Our target is an acylphosphatase from Pseudofrankia: MTATVFGMVQGVGFRDYVRTKGRRLGLVGSATNRADGGVDVVAEGPADACEALLELLVTGHTPGRTDRVEHTIGDAVGGMTGFVRR

The starting binder is a nanobody: QVQLQESGGGLVQPGGSLRLSCAASGRSLSRYSASWFRQAPGKEREFVATALRAGGYTFYADSVQGRFTVSRDNAKNTVYLQMNSLKPEDTAVYYCAIVPISPTTYNNRYWGQGTQVTVSS

A model of the two together, with the target as the first chain:
């Protein structure tokens, strides 16, 4: 799964929130600040857990203000360990 | 068009319990994440709890964690919020909302009309 989150999501604890929830769901991946002010989220793991993380991103329970989420669900690439922020 | 109707609000003493219901018509709630929000007078609407569509996961705001439980009854097309150990700061209008998931999801929720919960001695 990959998602791009737009809104007031940098500098407000959003990446830490995503990391914490991703780890609780048993996912590996990353949350990375974008130059345009958004955050890129990559998650790999069970399909149900990836969908749950996506639903958390869109429900607006996250720090800051989420205006829009674009996502794709694809095959796992592998090679990641843990859930990190960048 | 989907319609959401909340019920179960009222006046309760601190430490008491209430169960809110959110009944949907026009659409099956089993296809959506269903959430509860609340708005106290003079404050912004805040997140309370969500029952995710996927995997039966639930998540709660820190202020209600351990006291509130969200659940679903798909046969009745209804989502519930069980509120225990109520406190005066839980006083608010409680709303249910749904969010459809798509490749591009805007922060657009369909809201119910709200039900008043008052916790006062």
């Amino acid at each position: 799964m990959t998602a791009t989150v737009f809104g007031m999501v940098q500098g407000v604890g959003f990446r830490d929130y995503v990391r914490t929830k991703g780890r609780r769901l048993g996912l590996v991946g990353s949350a990375t600040n974008r130059a345009d002010g958004g955050v890129d989220v990559v998650a790999e793991g069970p399909a149900d857990a990836c969908e749950a993380l996506l639903e958390l991103l869109v429900t607006g329970h996250t720090p800051g203000r989420t205006d829009r989420v674009e996502h794709t669900i694809g095959d796992a690439v592998g090679g990641m360990t843990g859930f990190v922020r960048r | 068009q989907v319609q959401l109707q909340e019920s179960g609000g009222g006046l309760v003493q601190p430490g008491g319990s209430l169960r809110l219901s959110c009944a949907a018509s026009g659409r099956s709630l089993s296809r959506y994440s269903a959430s509860w929000f609340r708005q106290a007078p003079g404050k912004e609407r805040e997140f309370v709890a969500t029952a995710l569509r996927a995997g039966g996961y639930t998540f709660y705001a820190d202020s209600v964690q351990g006291r509130f439980t969200v659940s679903r009854d798909n046969a009745k097309n209804t989502v519930y919020l069980q509120m225990n150990s109520l406190k005066p700061e839980d006083t608010a209008v409680y709303y249910c909302a749904i969010v459809p998931i798509s490749p591009t999801t805007y922060n657009n929720r369909y809201w119910g009309q709200g039900t008043q919960v008052t916790v006062s001695s």

The site comprises helical target residues (Y17, K21, L25 and much of D48 to V58), a loop from T59 to H61, and a strand from T66 to T72. Numbering runs sequentially along each chain. All structures and binding effects here are model predictions, and experiments could disagree. We compare each step with the baseline, the best design so far.

We begin with Y57N+F59Y in CDR2, plus T105D in CDR3. The starting nanobody has no reliable placement, so its contacts are unknown. Together these mutations likely disfavor complex formation. The variant is also unplaced, leaving the cause open.

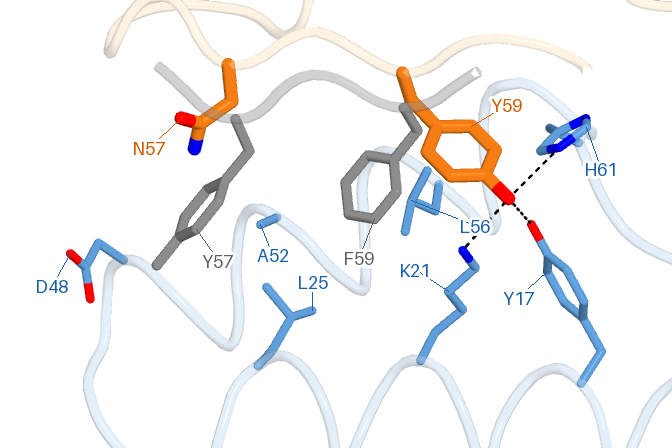
F59Y and Y57N near target K21, D48 and L56, with old side chains gray, new ones orange and target residues blue. Dashes in these pictures mark polar contacts in a single prediction; the description keeps to bonds found in a majority of the models.

Next, S102T adds a methyl group in CDR3, where the serine has no known partner. Predicted binding is essentially unchanged, and the pose stays uncertain.

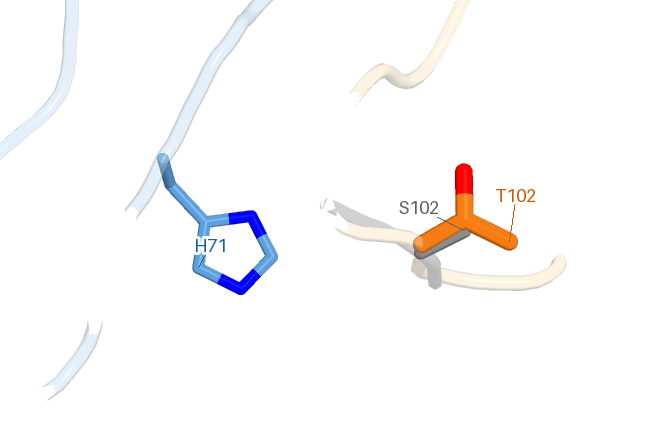
S102T near target H71.

A54R gives CDR2 a long, positive side chain, again with no known contacts to lose. The model suggests affinity stays about where it was. No dependable pose emerges.

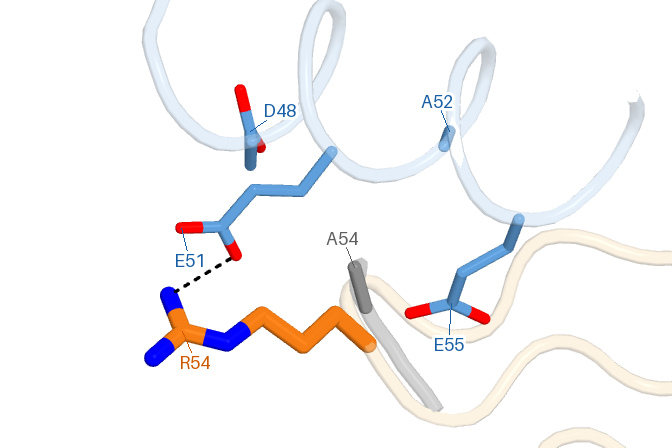
A54R near target D48, E51 and E55.

Now we pair S33A, in CDR1, with S102T; neither serine has an established contact. The result is likely on par with the baseline. Binder A33 rests against target E55, and T102's backbone hydrogen-bonds to target H71, but we keep neither mutation.

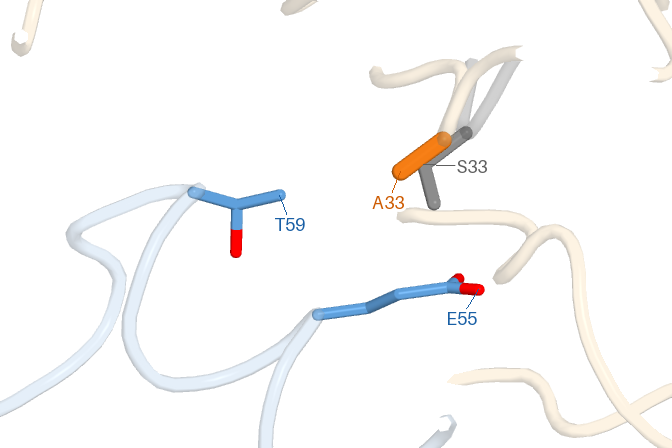
S33A near target E55 and T59.

P103N+R109K changes two CDR3 residues whose partners are unknown. With both in place, predicted binding is about the same, and the nanobody remains unplaced.

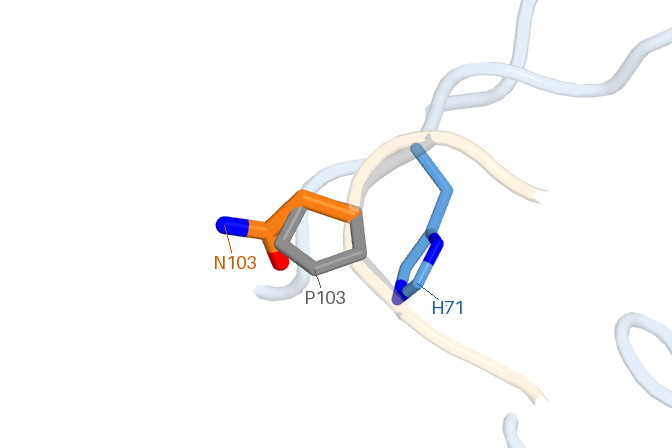
P103N near target H71.

Still without contacts to go on, we try F59D+T105V+R109F. This likely favors complex formation, and becomes the baseline. Binder D59 forms salt bridges with target K21 and R24 and touches L56. Binder V105 meets target V58 and pairs backbones with V69, while binder F109 lies against target T59. Charge pairing and nonpolar packing may both help, though this step cannot separate them.

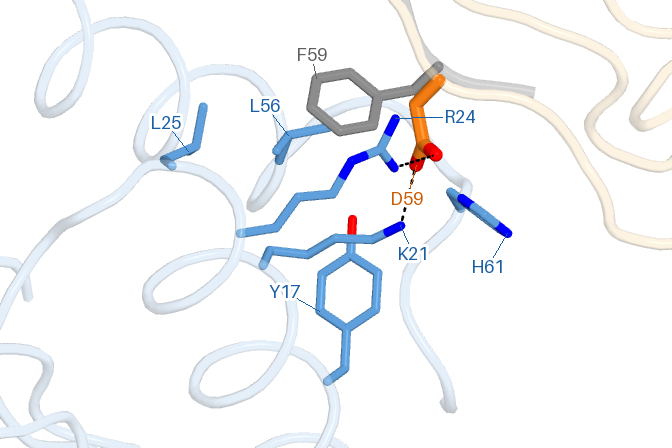
F59D near target K21, R24 and L56.

D59F restores phenylalanine where the aspartate holds those salt bridges. It is predicted to weaken binding. The pose becomes uncertain again, suggesting that a negative charge facing the target's basic residues helps anchor the nanobody.

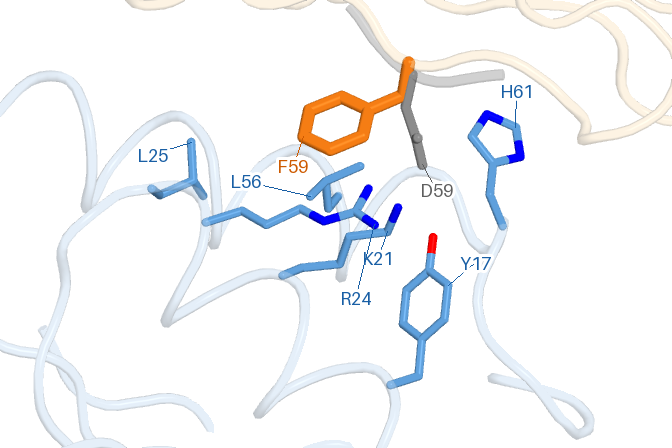
D59F near target K21, R24 and L56.

Consider L52E+N107D. Binder L52 sits against target A52, E55 and L56; binder N107 touches target T66 and D67 and hydrogen-bonds to both backbones. The model suggests far lower affinity, and no longer places the binder reliably. New acids beside target E55 and D67 could be repelled, but either mutation might be responsible.

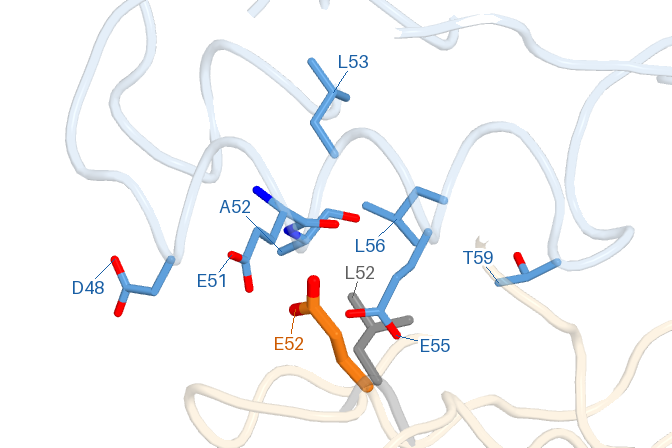
L52E, overlaid on the earlier design's pose, near target A52, E55 and L56.

T50S removes a methyl group from a CDR2 residue touching target T59. This is likely a better binder, and we carry it forward. The serine touches the same residue, so the contacts don't explain the gain.

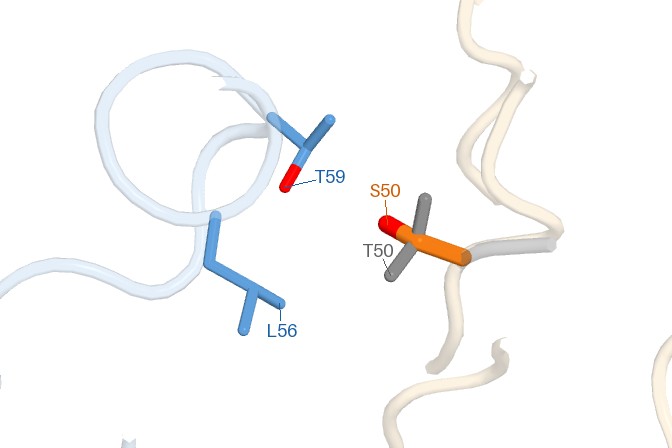
T50S near target L56 and T59.

N107V replaces the asparagine lying along target T66 and D67. With valine in place, predicted binding is stronger, and the baseline moves again. The hydrogen bond to T66 goes, but backbone pairing with D67 survives and the valine also reaches target V58. Binder F109 gains target G60. Valine suits extended strands and probably fills this spot better.

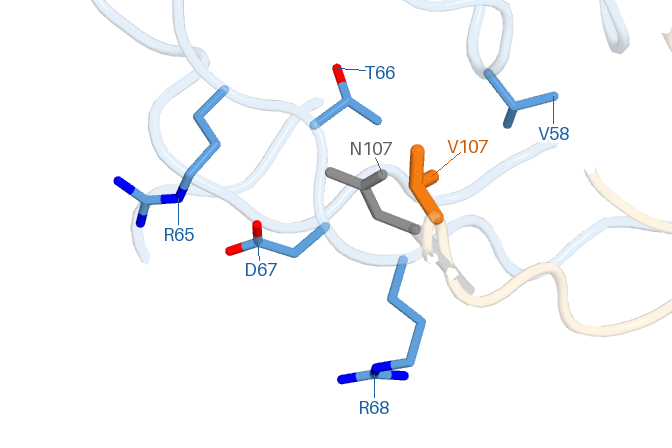
N107V near target V58, T66 and D67.

S50T+V107R alters both that valine and the serine beside target T59. The pair likely disfavors complex formation by a wide margin. Binder T50 only grazes T59. Binder R107 touches target T66 and hydrogen-bonds to V58's backbone, but loses the pairing with D67. Contacts elsewhere with target T59, G60 and D48 vanish. Arginine may be too bulky, though the threonine could share the blame.

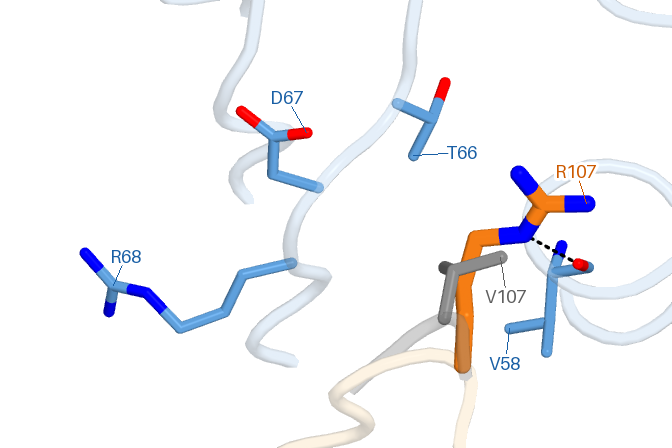
V107R near target V58, T66 and D67.

Next comes S50T+D59F+V105I. In the baseline, S50 touches target T59, D59 engages target K21, L56 and H61, and V105 meets target V58 and V69. The combination is predicted to weaken binding. Binder T50 keeps its contact and I105 adds target L54, but F59 offers only packing in place of a salt bridge and a hydrogen bond. Contacts around target E55 also rearrange. Two of these mutations undo earlier gains, so we cannot judge isoleucine itself.

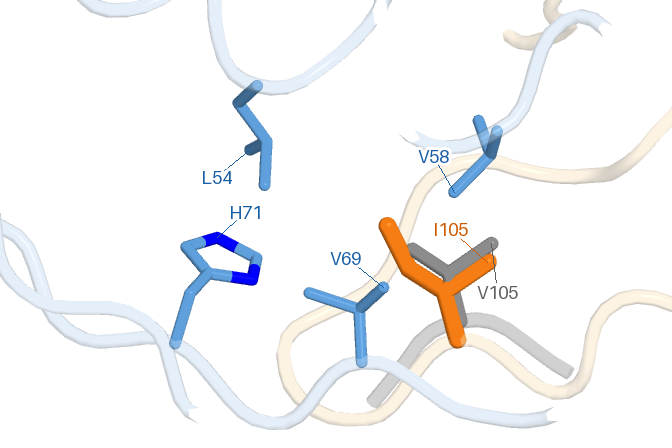
V105I near target L54, V58 and V69.

S33K replaces a serine that hydrogen-bonds to target E55. The model suggests affinity falls sharply. No reliable pose remains. Despite its complementary charge, lysine may simply be too long for this space.

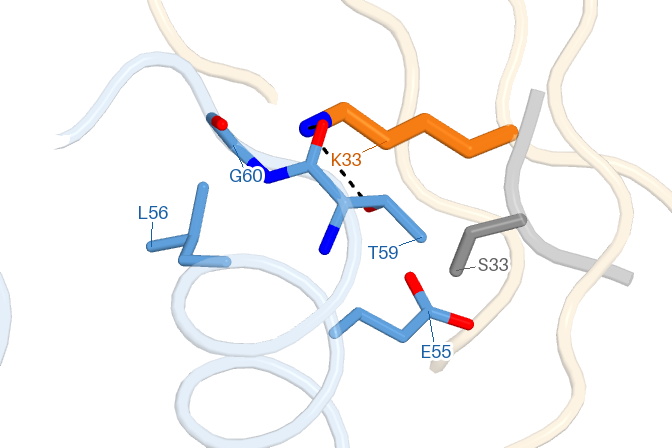
S33K near target E55, L56 and T59.

Now take R53K+P103K. Binder R53 touches target E55 and hydrogen-bonds to it through its backbone; P103 makes backbone hydrogen bonds with target H71. The double mutant is likely a better binder, and becomes our baseline. Both lysines keep those bonds, and binder Y57 gains one to target D48. Binder K53 no longer packs against E55, and S50 and A54 lose packing too. The contacts single out neither mutation.

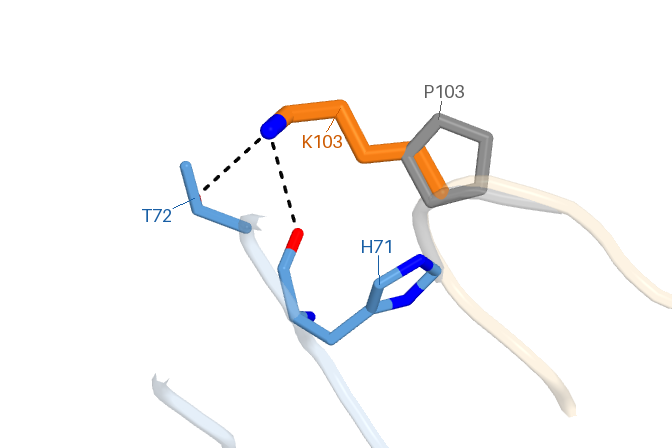
P103K near target H71 and T72.

F109R replaces the ring lying over target T59 and G60. With arginine there, predicted binding is weaker. It hydrogen-bonds to target V58's backbone, and other binder residues pick up contacts with target E55 and T59, but these apparently cannot replace the ring's packing.

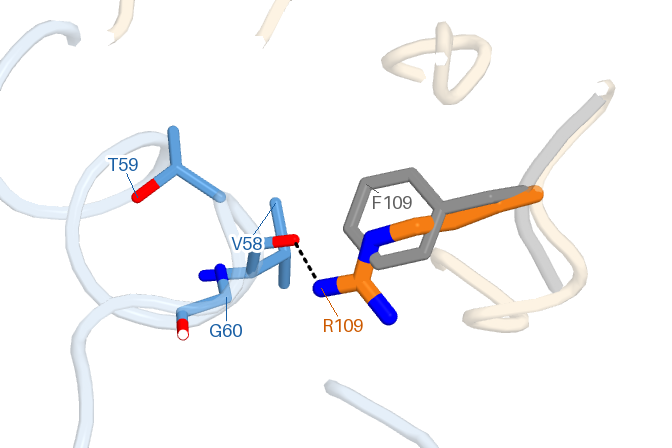
F109R near target V58, T59 and G60.

T104S trims a CDR3 residue resting on target R68. This likely disfavors complex formation. The serine merely brushes target R68, V69 and E70, so the missing methyl group probably supplied useful packing.

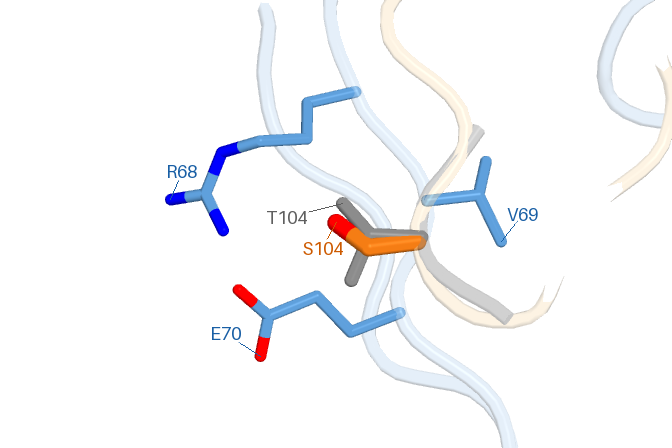
T104S near target R68, V69 and E70.

V107N returns asparagine to where valine contacts target V58, T66 and D67. It is predicted to weaken binding greatly. Backbone pairing with D67 persists and the hydrogen bond to T66 returns, but the V58 contact disappears, as does binder F109's with target G60. Nonpolar packing again seems worth more here than the extra hydrogen bond.

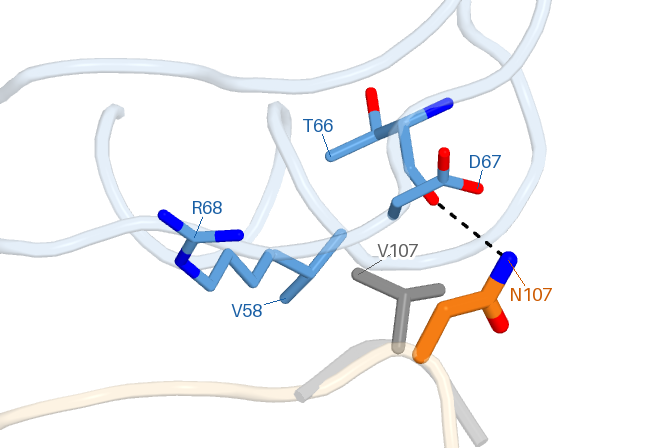
V107N near target V58, T66 and D67.

The best design therefore carries T50S+R53K+F59D+P103K+T105V+N107V+R109F. It is predicted to bind far better than the start, with moderate confidence in its interface: QVQLQESGGGLVQPGGSLRLSCAASGRSLSRYSASWFRQAPGKEREFVASALKAGGYTDYADSVQGRFTVSRDNAKNTVYLQMNSLKPEDTAVYYCAIVPISKTVYVNFYWGQGTQVTVSS

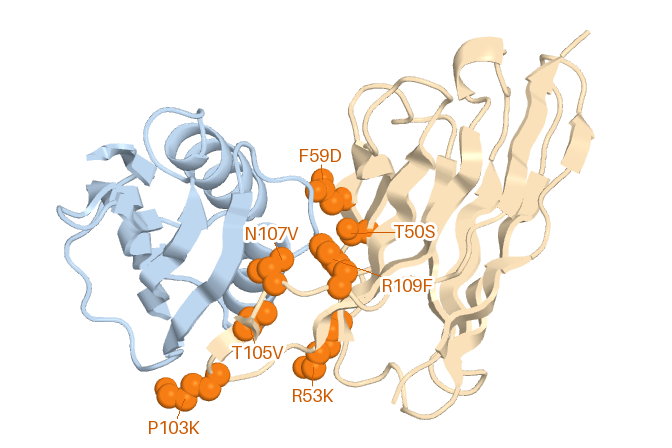
The final complex, target pale blue and binder pale orange, with side chains that differ from the start as orange spheres.

So what does this target want? The predictions favor a CDR3 that runs along the target's strand, with binder positions 103, 105 and 107 pairing backbones with target H71, V69 and D67. They favor valine at binder 107 against target V58, threonine at 104 against target R68, and phenylalanine at 109 over target T59 and G60. Valine at 105 also meets target V58, though its contribution is never isolated.

Across the helices, they favor aspartate at binder 59 facing target K21, and a small residue at 33 beside target E55. Binder L52 and Y57 cover the helical surface around target A52, but are changed only alongside other mutations. Serine is preferred to threonine at binder 50, and the lysines at 53 and 103 are supported only as a pair.

On the binder, the predictions argue against phenylalanine at 59, lysine at 33, serine at 104, asparagine at 107 and arginine at 109. Less certainly, they discourage acids at 52 and 107, and arginine at 107. Along the target's strand and loop, close packing appears to count for more than an added hydrogen bond.